Minibinder design against Bacteroidaceae lactoylglutathione lyase

The target is lactoylglutathione lyase from Bacteroidaceae.

Target sequence: MLNEILFHHVGYVVADIRLSAAQFAQLGYVAGEILYDEGLQVELCYLTKEGAPLVELVHQLQSGSLEASLLHANGVMPYHLAYEALGFDKACEELLAQGYERLFAPVQVGALQGIRICYFHHPDAGYIELIEKR

Starting binder sequence: SDEEEREREAREQAEDLLERLERGFEYFRENGDNLSDEEKEEFAAKLNDMQNKVEKAMKDGDLDINRLMAIGLELFMMLRQLQ

All structures and outcomes here are computed rather than measured, and real binding may differ.

Mutant 1. L73V with M77F, both in the binder's third helix, is predicted to be helpful. V73 gives up leucine's contact with target S65 but keeps target L66, while F77 reaches target L66 and S69, where methionine made no lasting contact. Binder M69 and A70 also gain contacts with target V107 and G64, respectively. The shorter side chain may let the helix settle closer. Both mutations are carried forward.

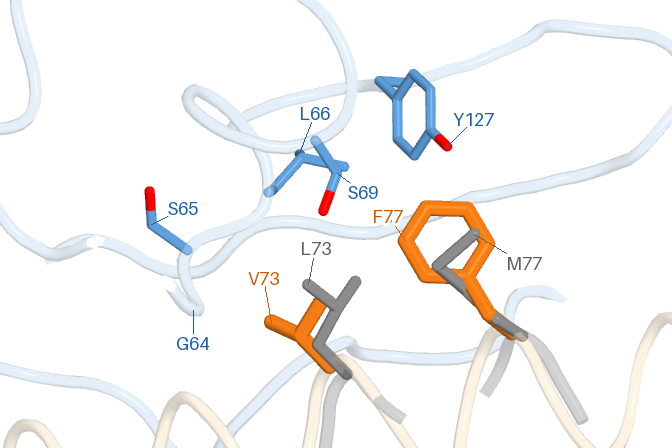
L73V and M77F near target G64, S65, L66, S69 and Y127, with old side chains in gray, new ones in orange and target residues in blue. The close-ups each come from a single predicted structure, whose polar contacts are dashed; a bond that most other predictions lack is treated as absent in the text.

Mutant 2. R67P is predicted to be harmless but no improvement, and is not kept. The arginine only grazes target Q62, and proline makes no stable contact. Proline usually disrupts helices, but is probably tolerated in the first turn of helix 3.

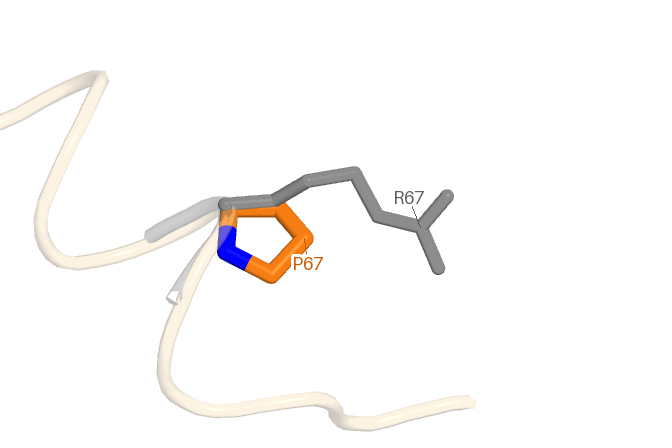
R67P, with no target residue close enough to be drawn.

Mutant 3. The calculation strongly disfavors A70M, G72L, V73K and F77L together. No reliable binding pose emerges. In the best design so far, A70 and G72 lie by target G64 and L103, and V73 and F77 cover target L66. Enlarging two small residues and placing a charge against a leucine could each spoil the fit, but their effects cannot be separated.

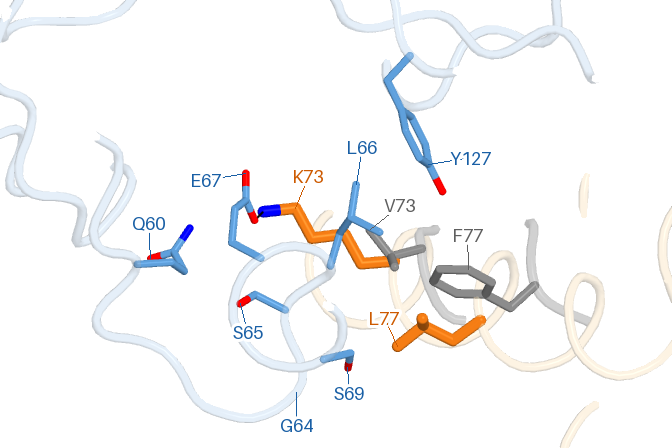
V73K and F77L with target Q60, G64, S65, L66, E67, S69 and Y127.

Mutant 4. R6E, V73L and F77M are predicted to be very harmful as a set, again leaving the pose uncertain. The last two undo mutant 1, removing the valine and phenylalanine that meet target L66. In helix 1, R6 lies at the edge of target D37 and G39, so a glutamate there might also be repelled by the aspartate.

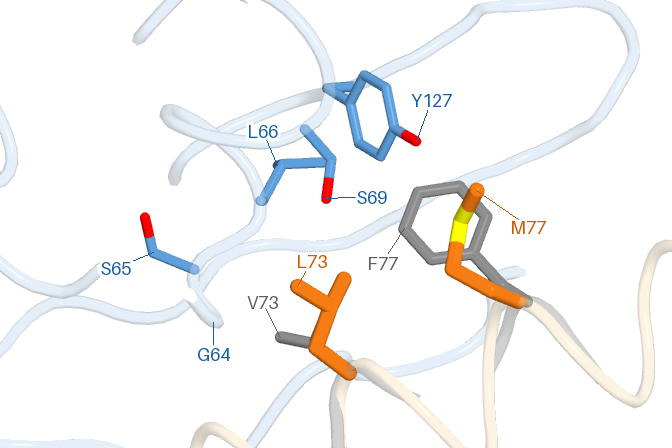
V73L and F77M with target G64, S65, L66, S69 and Y127.

Mutant 5. N66A is strongly favored by the calculation and is kept. The binder's asparagine hydrogen-bonds to the backbone of target G39 and touches target L40 and Q62. Alanine loses that bond, holds both other contacts and adds target Q41, although binder F77 leaves target S69. A small side chain that suits a helix probably fits this loop well enough to outweigh the lost bond.

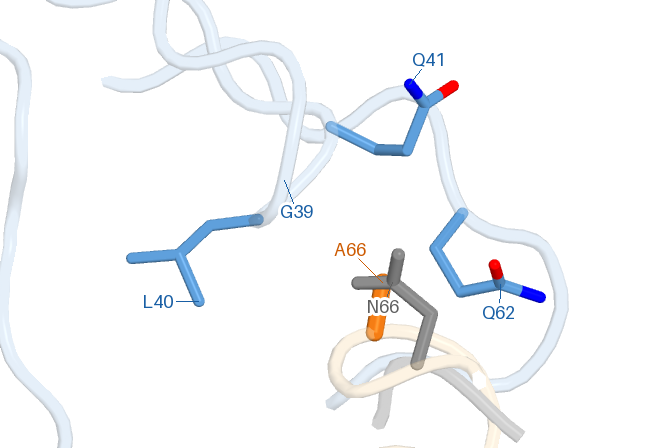
N66A with target G39, L40, Q41 and Q62.

Mutant 6. Combining E9Q, R67W and R80Q is predicted to be helpful. Q80, in helix 3, hydrogen-bonds to target E101, whereas the arginine only brushed target H121. Q9, in helix 1, retains the bond to the backbone of target Q108 but loses target V107, and W67 stays marginal at target Q62. Binder E5 loses its bond to target Q108, and binder R6 a salt bridge to target D37. The Q80 bond may explain the gain, though it is not tested alone. All three mutations are kept.

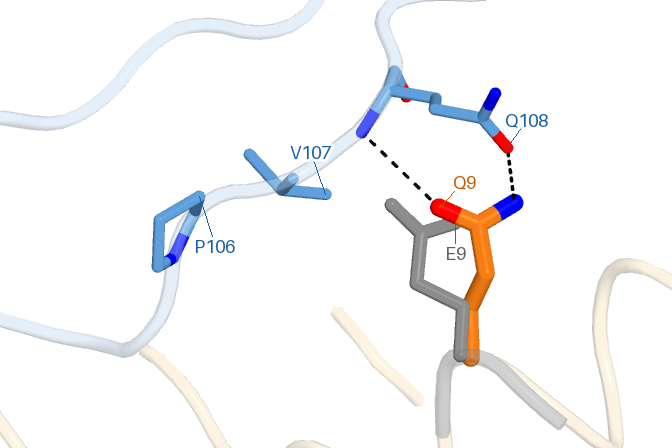
E9Q with target P106, V107 and Q108.

Mutant 7. With N34H, the calculation sees essentially no change, and the mutation is dropped. Neither residue in this binder loop makes lasting contact with the target.

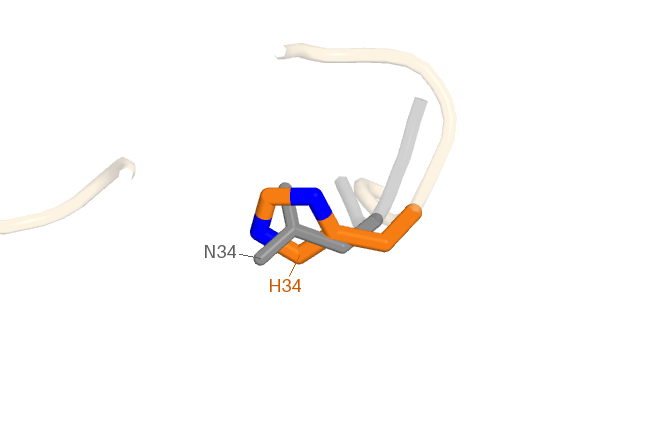
N34H, with no target residue near enough to show.

Mutant 8. D16K with F77Q is strongly disfavored by the calculation. K16 still touches target A105, but replaces a salt bridge to target R102 with a like charge. Polar Q77 only skims target L66 and S69, giving up the ring's hydrophobic contact with the leucine. The bond from binder Q80 to target E101 also disappears. Either mutation could account for the decline.

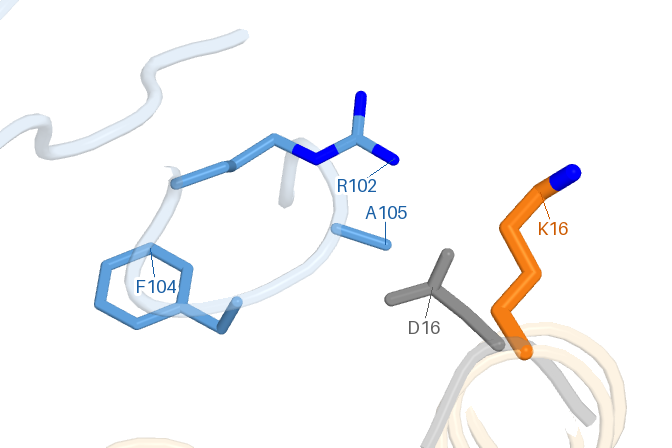
D16K with target R102, F104 and A105.

Mutant 9. R8L, Q9K and F76M together are predicted to be very harmful. L8 loses a faint contact with target Q108, and K9 gives up the hydrogen bond to that residue's backbone. M76 meets the same target residues as phenylalanine (E101, L103, H121 and Y127), though a flexible chain may fill the site less well than a ring. Binder V73 also loses target L103, and binder Q80 its bond to target E101. No single mutation can be blamed.

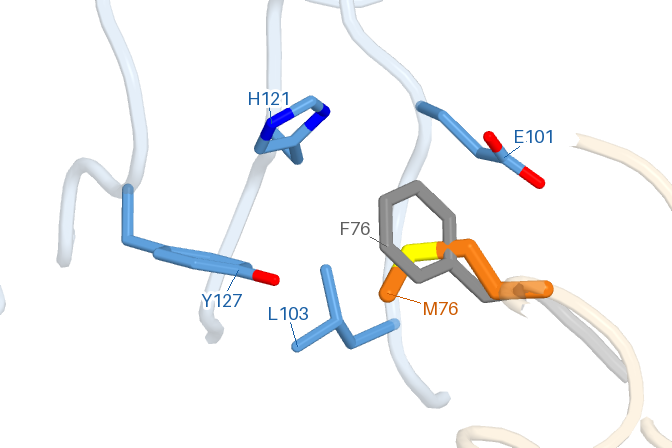
F76M with target E101, L103, H121 and Y127.

Mutant 10. The calculation strongly disfavors V73L on its own. Valine touches target L66 and L103, while leucine touches target S65 and L66. Binder R6 gains target G39, but binder F76 loses target Y127 and binder F77 loses target L66. The longer side chain seems to prop both rings away from the surface, which suggests that valine matters in mutant 1 too.

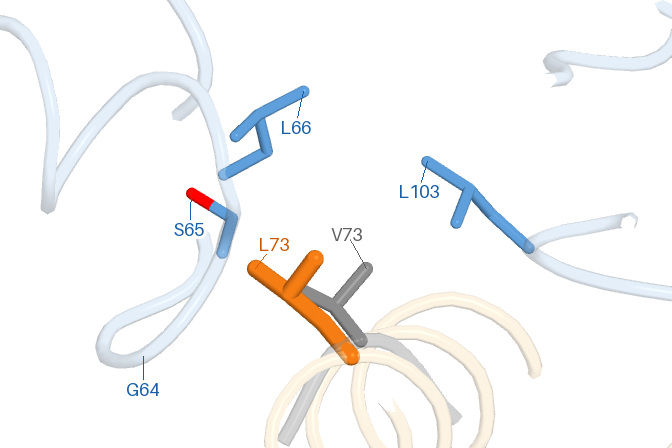
V73L with target G64, S65, L66 and L103.

Mutant 11. E5I, W67F and F77I are jointly predicted to be harmful. Binder positions 5 and 67 remain peripheral, near target Q108 and Q62, and binder M69 gains target L40. The clearest loss is at 77, where isoleucine no longer reaches target L66, suggesting that hydrophobicity is not enough without the ring's reach.

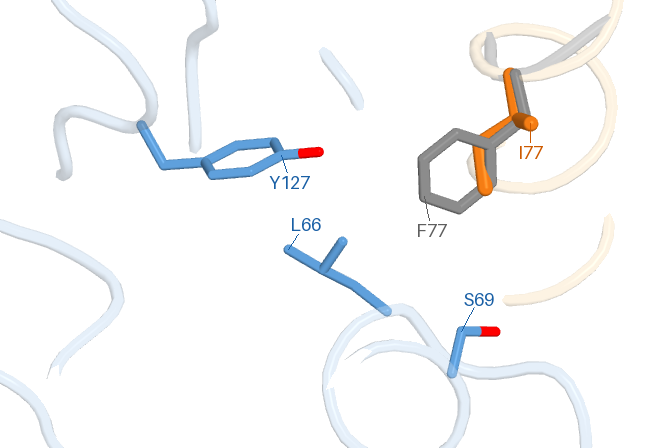
F77I with target L66, S69 and Y127.

Mutant 12. I65L with W67P comes out neutral in the calculation and is not kept. At the start of helix 3, L65 adds target V107 to isoleucine's contact with target L40, and P67 rests against target Q62. Binder M69 gains target L40, while binder V73 loses target L103. These changes may simply cancel.

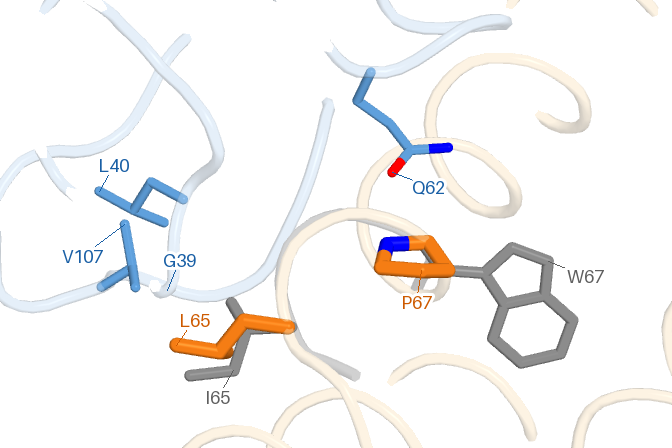
I65L and W67P with target G39, L40, Q62 and V107.

Mutant 13. Pairing E5Q with A70I is predicted to be very harmful. Both gain contacts: Q5 hydrogen-bonds to target Q108, and I70 touches target Q62 as well as G64. However, binder V73 loses target L103 and binder Q80 loses its bond to target E101. Isoleucine's bulk against the target loop may displace the rest of helix 3, though it is not tested alone.

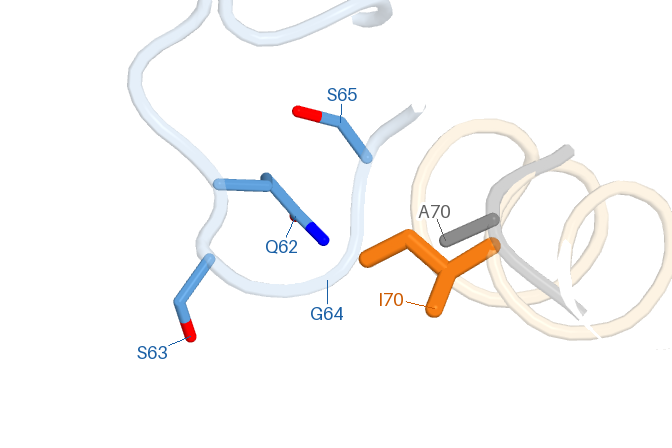
A70I with target Q62, S63, G64 and S65.

Mutant 14. The calculation favors E5R, R6N, I65L and G72S together, and all four are kept. S72 hydrogen-bonds to the backbone of target L103 and touches target F104, where glycine made little contact. L65 extends from target L40 to G39 and V107, R5 lies against target Q108, and N6 remains marginal at target G39. Binder R8 gains a bond to target Q108, binder Q9 regains target V107, and binder A66 forms a backbone-to-backbone bond with target G39. Serine is a plausible contributor, since I65L brings no net gain in mutant 12, but the credit belongs to the set.

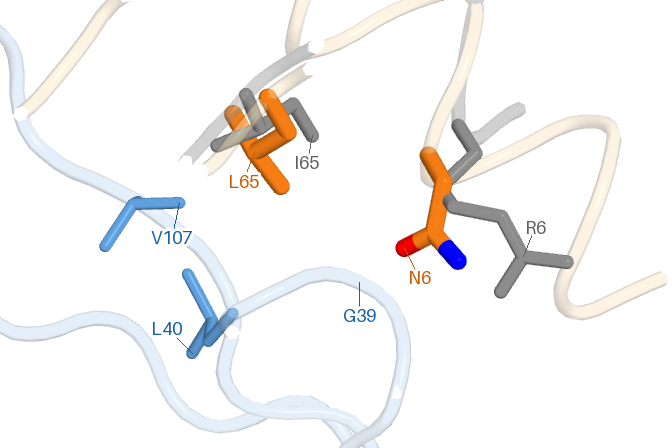
I65L and R6N with target G39, L40 and V107.

Mutant 15. D64V with L68V is predicted to be very harmful. The model finds no dependable pose, although binder D64 only grazes target Q62 and binder L68 has no lasting target contact. The contacts do not explain this. Aspartate may cap helix 3 and leucine may support the binder's core, roles that valine would fill poorly.

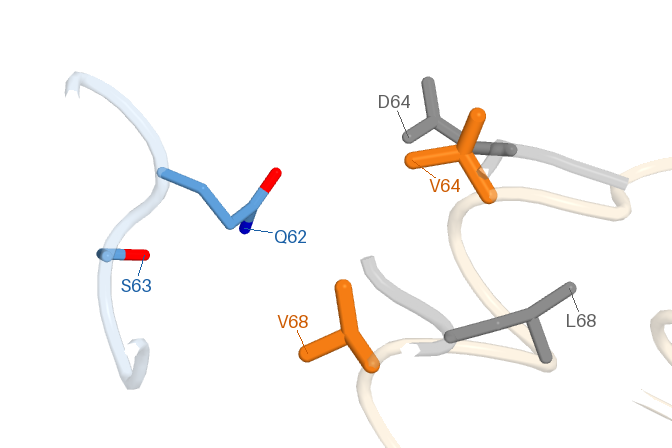
D64V and L68V, laid onto the earlier design's pose, with target Q62 and S63.

Mutant 16. N6H with A70D is disfavored by the calculation. H6 remains peripheral at target G39, and D70 adds a hydrogen bond to target Q62 while still touching target G64. Yet binder L65 loses target G39, and binder A66 loses both target L40 and its backbone bond to target G39. As in mutant 13, a larger residue at 70 may gain local contacts at its neighbors' expense.

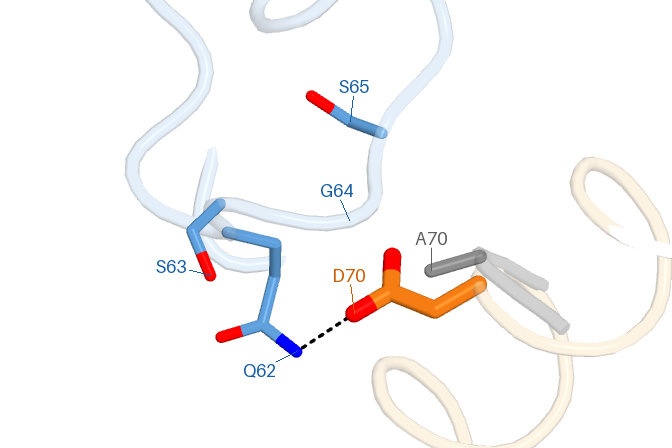
A70D with target Q62, S63, G64 and S65.

Mutant 17. D33G is predicted to be harmless, with no benefit, and is not kept. This binder loop position has no stable target contact before or after.

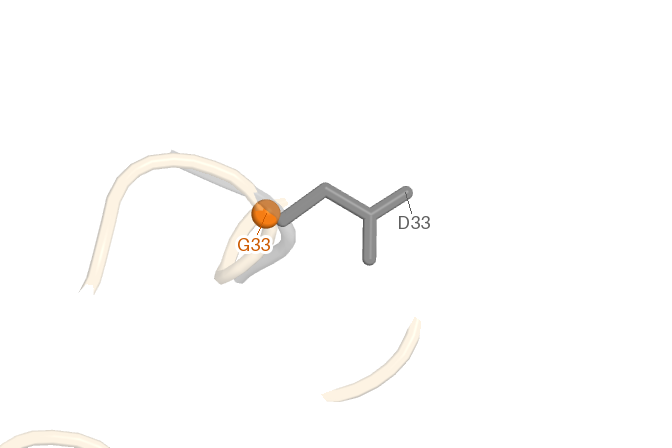
D33G, with no target residue close enough to appear.

The best design overall is mutant 14, which carries E5R, R6N, E9Q, I65L, N66A, R67W, G72S, L73V, M77F and R80Q. The calculation strongly favors it over the start and models its interface with confidence.

Final binder sequence: SDEERNERQAREQAEDLLERLERGFEYFRENGDNLSDEEKEEFAAKLNDMQNKVEKAMKDGDLDLAWLMAISVELFFMLQQLQ

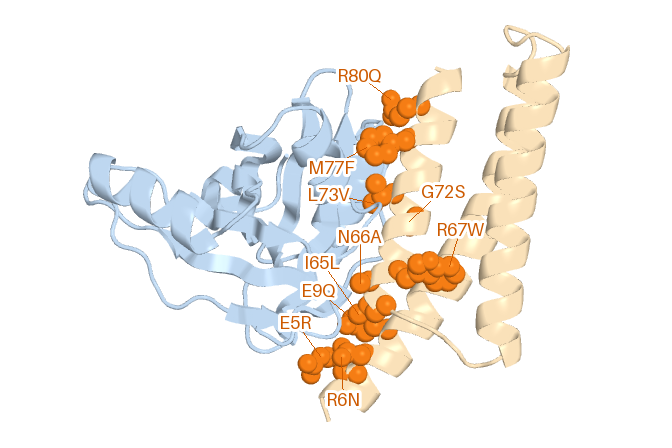
The final complex, with the target in pale blue, the binder in pale orange and side chains that differ from the start as orange spheres.

Against this target, the predictions favor a closely seated helix 3 with nonpolar side chains of the right size. Binder L65 and M69 cover target L40 and V107, alanines at 66 and 70 fit against the target's G39 and G64 loops, and V73 lies between target L66 and L103. Aromatic rings appear best at 76, beside target H121 and Y127, and at 77, against target L66. Polar S72 and Q80 bond to the target's L103 backbone and E101 side chain.

On helix 1, the favored design is polar. Binder Q9, Q13 and R20 bond to the backbone of target Q108, A105 and L103, respectively, and acidic D16 pairs with target R102. Binder R23 puts a like charge near that arginine and remains untested.

The predictions argue most directly against asparagine at binder position 66 and leucine at 73. Combined mutations also suggest avoiding larger residues at 70, positive charge at 9 or 16, loss of either ring, and valines at 64 and 68. Positions 33, 34 and 67 appear tolerant, and a new contact is not favored when it comes with the loss of several established ones.